Minibinder design against a dienelactone hydrolase domain-containing protein

The target was a dienelactone hydrolase domain-containing protein from Mesangiospermae, possibly a single domain of it.

Target sequence: MEENGRGKVVLELAKSSEIEAAVLCHPSFVNVDDMKGVKCPISILGAENDHISPPELLKQFEQALSSTSEERHIVKIFPGVAHGWTVRHKADDAAAVKRAQEAHQDMLNWFIQHVKKEHVN

Starting binder sequence: EKLEEAIKKAFKILLEYKGVKSKEYNLNDDYAAKIEKDKDGSILMILYPKKKKGKKFFAVAFDV

All structures and effects described here were computed, and none was confirmed by experiment.

The first mutant carried F57L, and predicted affinity increased. In the binder's last strand, F57 had rested against target I19 and made a backbone hydrogen bond with target E20. Leucine kept that bond but touched target V115 and H119 instead, so the smaller hydrophobic side chain may have fitted better on that side. This mutant became the parent sequence, the best design so far and the basis for further replacements.

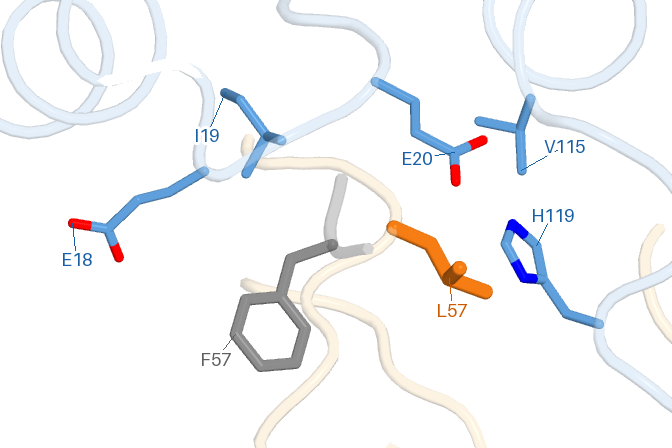
F57L near target E18, I19, E20, V115 and H119, with the old side chain gray, the new one orange and target residues blue. The close-ups each come from a single predicted structure, whose polar contacts are dashed; some don't hold up in repeat predictions, and the text doesn't count them.

With S42N and L44M together in the binder's third strand, computed binding was essentially unchanged. S42 had grazed target R6, and asparagine only brushed G5 and R6. Methionine kept leucine's contacts with target R6 and V9 and also reached V10, a conservative exchange on a largely hydrophobic surface. The parent sequence was retained.

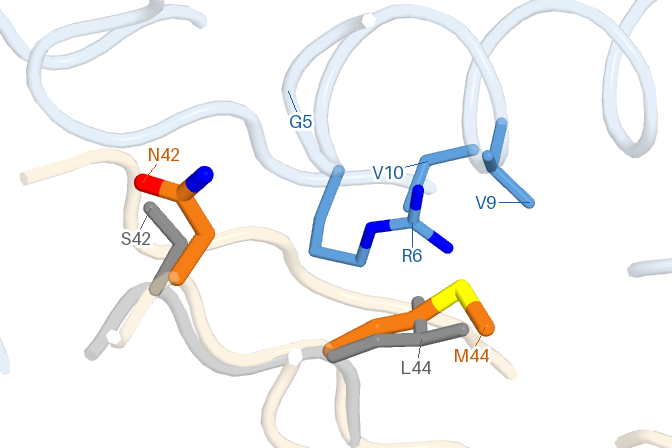
S42N and L44M beside target G5, R6, V9 and V10.

Pairing L44M with F58L was predicted to make the binder hold more tightly. M44 again reached target V10. In the last strand, L58 gave up phenylalanine's contact with target A21 but stayed against F111 and V115, where a compact aliphatic group may have settled more easily than a ring. Binder E36 also gained a salt bridge with target R6. The previous mutant hinted that L44M contributed little, and both replacements entered the parent sequence.

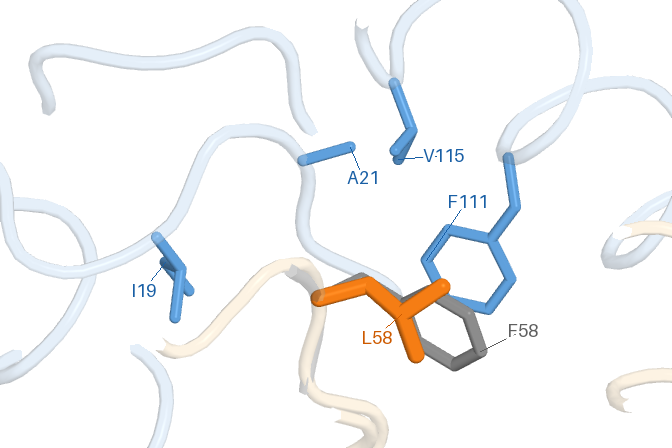
F58L among target I19, A21, F111 and V115.

Predicted affinity fell with E1Y and V60I. At the binder's N-terminus, glutamate had lain at the edge of contact with target K117, and tyrosine found no lasting partner. Isoleucine added target C25 and M107 to the V23 and F111 already touched by V60. The extra methyl group may have crowded that site, but the two effects could not be separated, and neither replacement was kept.

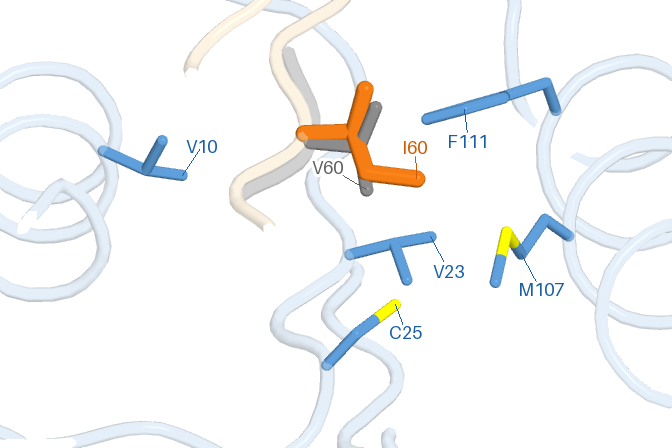
V60I with target V10, V23, C25, M107 and F111.

F62Q was expected to hurt binding. Near the end of the binder's last strand, phenylalanine had covered target C25, T86, V87 and M107. Glutamine stayed against C25 and V87 and hydrogen-bonded to T86, but lost M107. One polar bond apparently did not repay the loss of a ring on this mostly nonpolar patch, and F62 stayed.

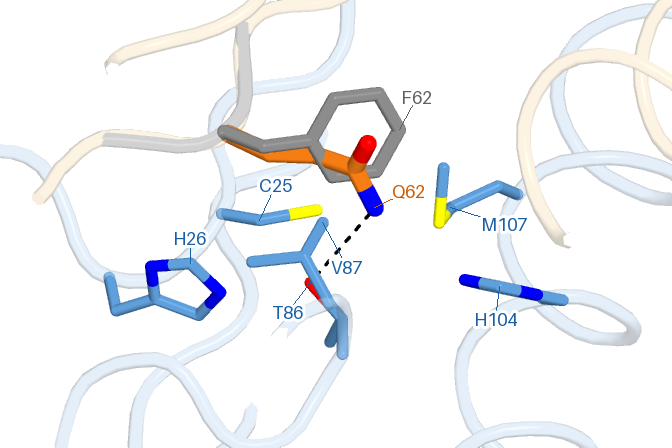
F62Q near target C25, H26, T86, V87, H104 and M107.

Computed binding went down with A59I. Alanine had faced target V10 and I19 while its backbone paired with A21 and V23. Isoleucine preserved all of this and added A22, yet binder I46 lost target L13, and the binder's helix lost contacts with L108 and I112. A branched side chain may have been too bulky between the paired strand and the target's helix, so alanine was retained.

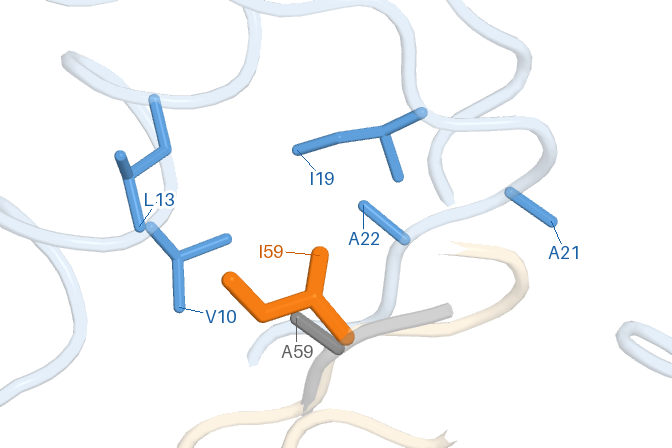
A59I among target V10, L13, I19, A21 and A22.

The K56I mutant was predicted to bind more weakly and was set aside. In the loop before the binder's last strand, lysine had laid its aliphatic stem against target L13 and I19 and formed a salt bridge with E18. Isoleucine reproduced only the hydrophobic contacts, which suggested that the positive charge mattered.

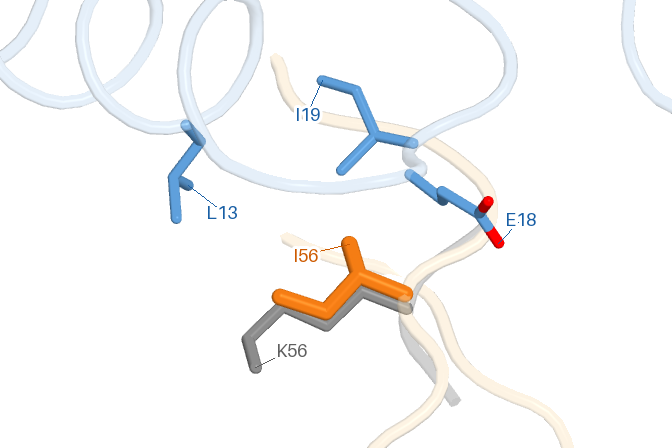
K56I beside target L13, E18 and I19.

A61W decreased predicted affinity. Alanine had touched target R6, with its backbone hydrogen-bonded to V23 and C25. Tryptophan kept these interactions and extended to G7 and P27, but binder S42 lost contact with target G5 and R6. The large ring probably disturbed the fit around the start of the target's first helix, and the parent sequence kept A61.

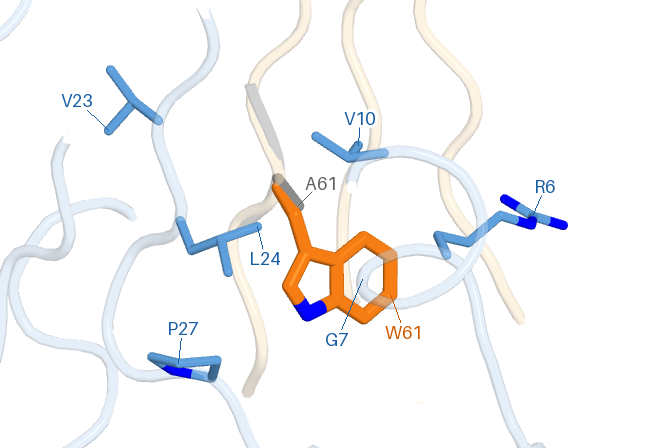
A61W with target R6, G7, V10, V23, L24 and P27.

When I7F was combined with M44N, computed binding dropped sharply. In the binder's helix, phenylalanine reached target M107 and F111 as well as the L108 touched by isoleucine. Asparagine barely reached target V9 and V10, where methionine had been well seated. The binder shifted, and its E36 and D38 both lost their salt bridges to target R6. Added bulk in the helix, a short polar group on a hydrophobic patch, or both could have been responsible. Neither replacement was adopted.

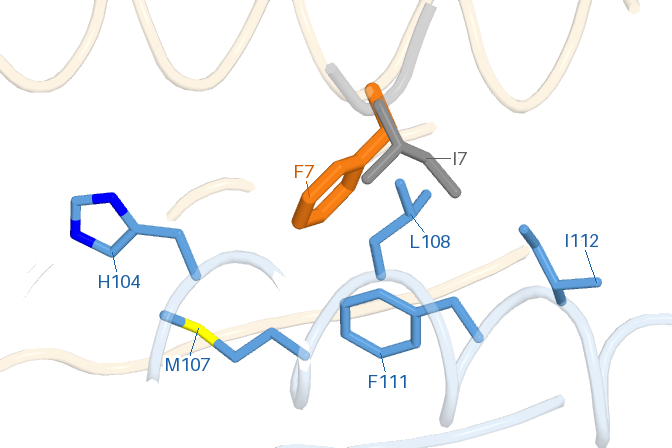
I7F near target H104, M107, L108, F111 and I112.

L58S together with A61Q lowered predicted affinity, leaving the parent sequence in place. Serine touched target A21 and F111 but lost V115, and offered much less nonpolar surface than leucine. Glutamine at 61 added target G7 to alanine's contacts while binder S42 lost target G5, as had happened with tryptophan. Either replacement could have accounted for the decline.

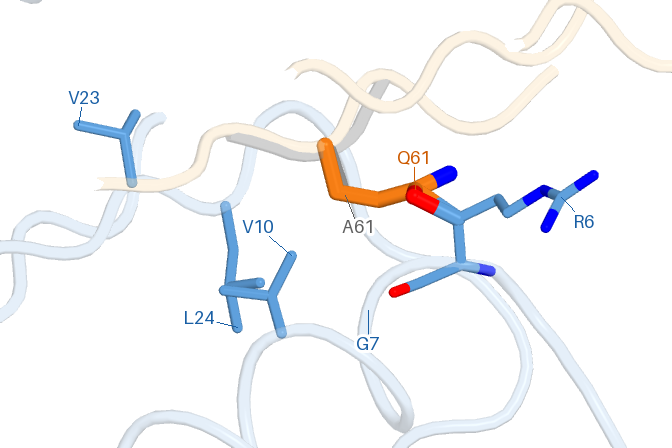
A61Q alongside target R6, G7, V10, V23 and L24.

The mutant with E4I and L57N was predicted to bind far more weakly and was not carried forward. In the binder's helix, E4 had touched target L108 and I112, whereas isoleucine touched only I112. N57 kept the backbone bond to target E20 but lost V115, and nearby binder K55 lost its salt bridge with E20. A polar amide plausibly suited this site less well than leucine, although its share of the loss was not isolated.

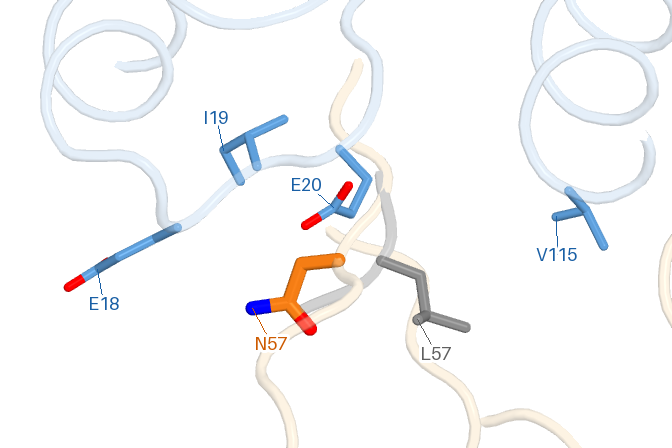
L57N near target E18, I19, E20 and V115.

Y17F left predicted affinity about where it was. Neither tyrosine nor phenylalanine at this position in the binder's helix made a consistent target contact in this comparison, so removing the hydroxyl probably had little to disturb. The parent sequence kept tyrosine.

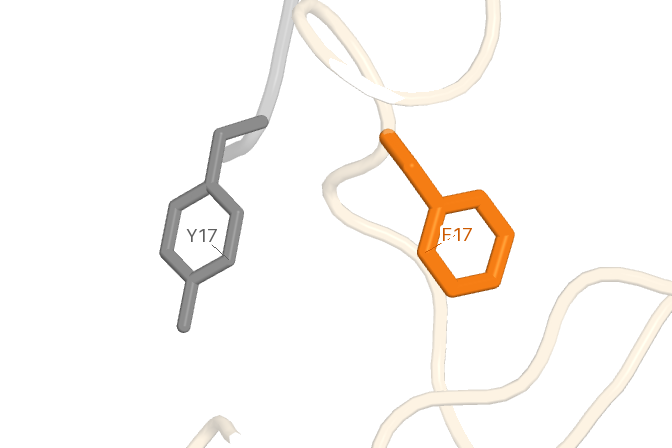
Y17F, with the old binder laid onto the new pose and no target residue close enough to draw.

Predicted affinity fell steeply with E1Q and A61R, and the pair was dropped. Glutamine, like glutamate, only skimmed target K117. Arginine kept the backbone pairing at 61, hydrogen-bonded to the backbone of target R6 and reached G7 and V10, but the binder's helix lost contacts with L108, I112 and K117. A long, positive side chain beside target R6 seemed the likelier cause, in keeping with the other enlargements of A61.

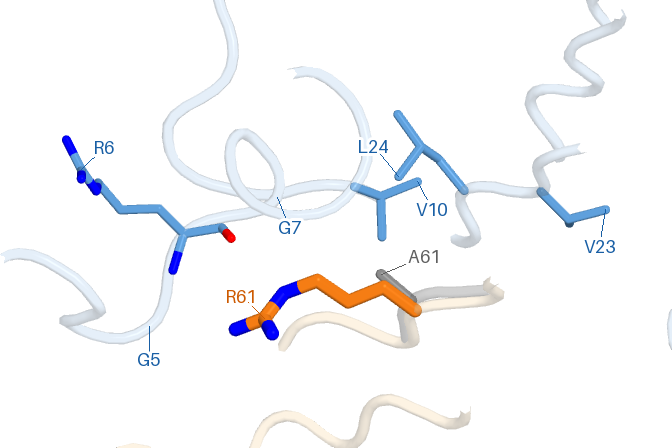
A61R with target G5, R6, G7, V10, V23 and L24.

Y31L with D63S was expected to hurt, and the parent sequence stood. Leucine in the binder's second strand touched target V120, where tyrosine had had no stable contact. At the end of the last strand, D63 had hydrogen-bonded to the backbone of target R6, G7 and S28. Serine kept only the S28 bond of these, and the residue's own backbone lost its bonds to target H83 and R88. The thinner network offered a plausible explanation, though Y31L was not tested alone.

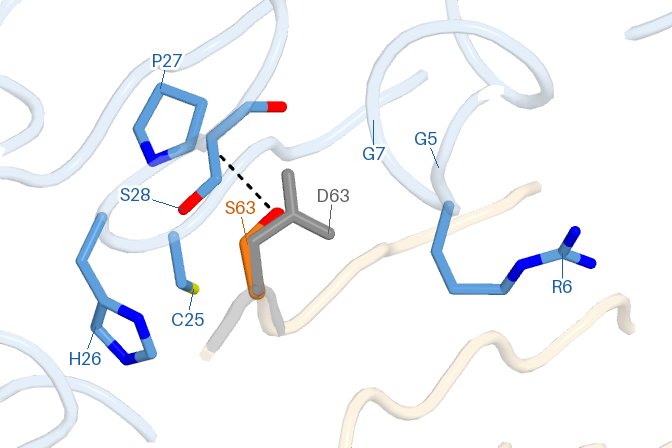
D63S among target G5, R6, G7, C25, H26, P27 and S28.

The reversion M44L made no appreciable difference to computed binding. Leucine still lay against target R6 and V9 and gave up V10. Either hydrophobic residue therefore seemed adequate, which pointed to F58L as the source of the earlier gain from L44M and F58L. Methionine remained in the parent sequence.

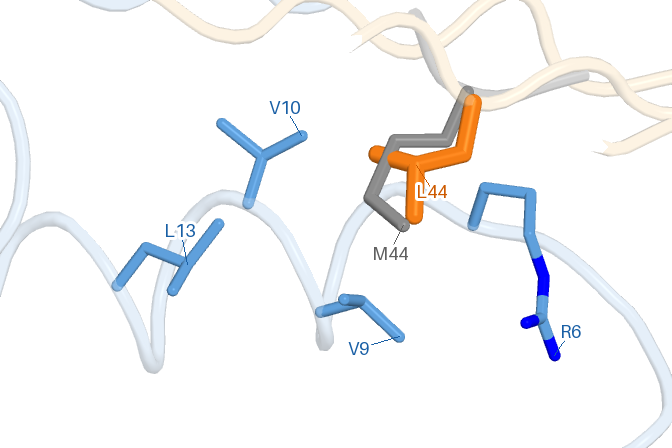
M44L beside target R6, V9, V10 and L13.

D63L caused a large decrease in predicted affinity. The binder moved to a different pose, with leucine against target C25, V87 and M107 and none of aspartate's hydrogen bonds remaining. A carboxylate can accept bonds from exposed backbone amides at the start of a helix, as around target R6 and G7, whereas leucine cannot. D63 thus appeared to anchor the pose, and it was kept.

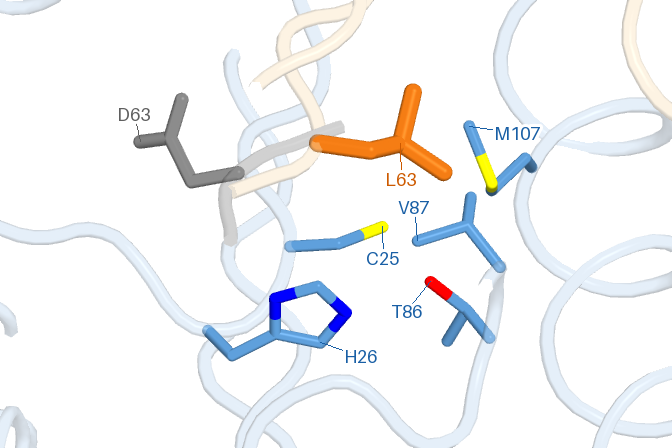
D63L near target C25, H26, T86, V87 and M107, with the old binder laid onto the new pose.

With F11W and D63A, computed binding went down. In the binder's helix, F11 had touched target H104, M107, L108 and F111, and tryptophan traded the last two for T86. Alanine stayed against target P27 and S28 but kept only a backbone bond to H26 from aspartate's network. The result agreed with the other losses of D63 and left the effect of F11W unresolved. Neither replacement was retained.

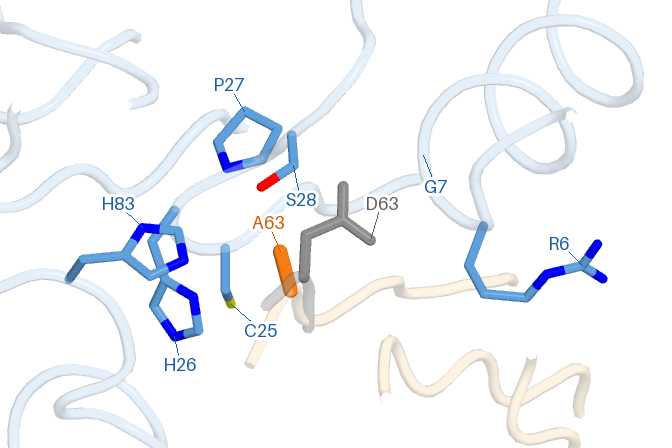
D63A with target R6, G7, C25, H26, P27, S28 and H83.

Predicted affinity rose when E1Q was paired with F11M. Q1 made no persistent contact, where glutamate had just reached target K117. Methionine stayed against target H104 and M107 but let go of L108 and F111. Elsewhere, binder Y17 gained a hydrogen bond to target R88, and binder D30 and Y31 met target V120. A flexible side chain may have let the helix settle differently, but the contacts did not clearly explain the gain or assign it to one replacement. Both were carried forward.

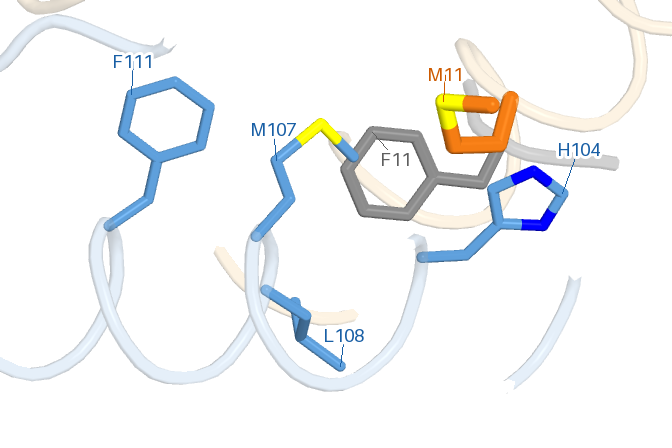
F11M near target H104, M107, L108 and F111.

That mutant was the best design overall. It differed from the start by E1Q, F11M, L44M, F57L and F58L, had a confidently modelled interface, and was predicted to bind much more tightly.

Final binder sequence: QKLEEAIKKAMKILLEYKGVKSKEYNLNDDYAAKIEKDKDGSIMMILYPKKKKGKKLLAVAFDV

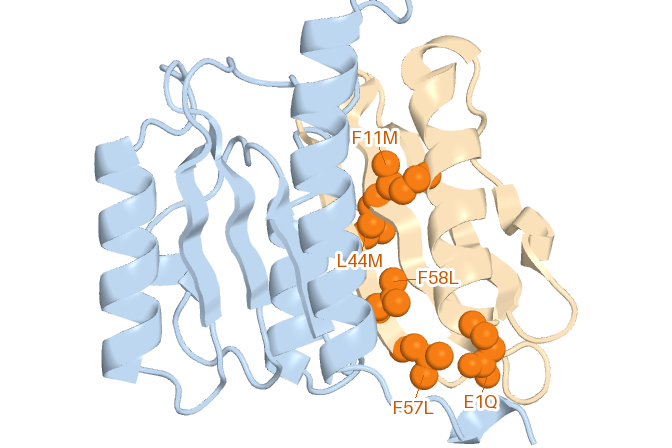
The whole final complex, with the target pale blue, the binder pale orange and the side chains that differ from the start as orange spheres.

Taken together, the predictions favored a binder whose last strand, from 57 to 63, paired through its backbone with the target between E20 and C25. Along that strand they preferred leucine over phenylalanine at 57 and 58, near target V115, and small alanines at 59 and 61. They also favored phenylalanine at 62, against target C25, T86 and V87, and aspartate at 63 to bond with the backbone of target R6, G7 and S28.

Around this strand, the favored design had a lysine at 56 for target E18 and a hydrophobic residue at 44, either leucine or methionine, for target R6 and V9. Binder E36 and D38 paired with target R6, while binder L3, I7 and M11 lined the target helix bearing H104, M107, L108, F111 and I112. The clearest things to avoid were bulk at 59 or 61, loss of the charge at 56, glutamine at 62 and replacement of D63. Polar residues at 44, 57 and 58 also looked unfavorable, although each was tried only alongside another replacement. Larger side chains often touched more of the target without improving predicted affinity.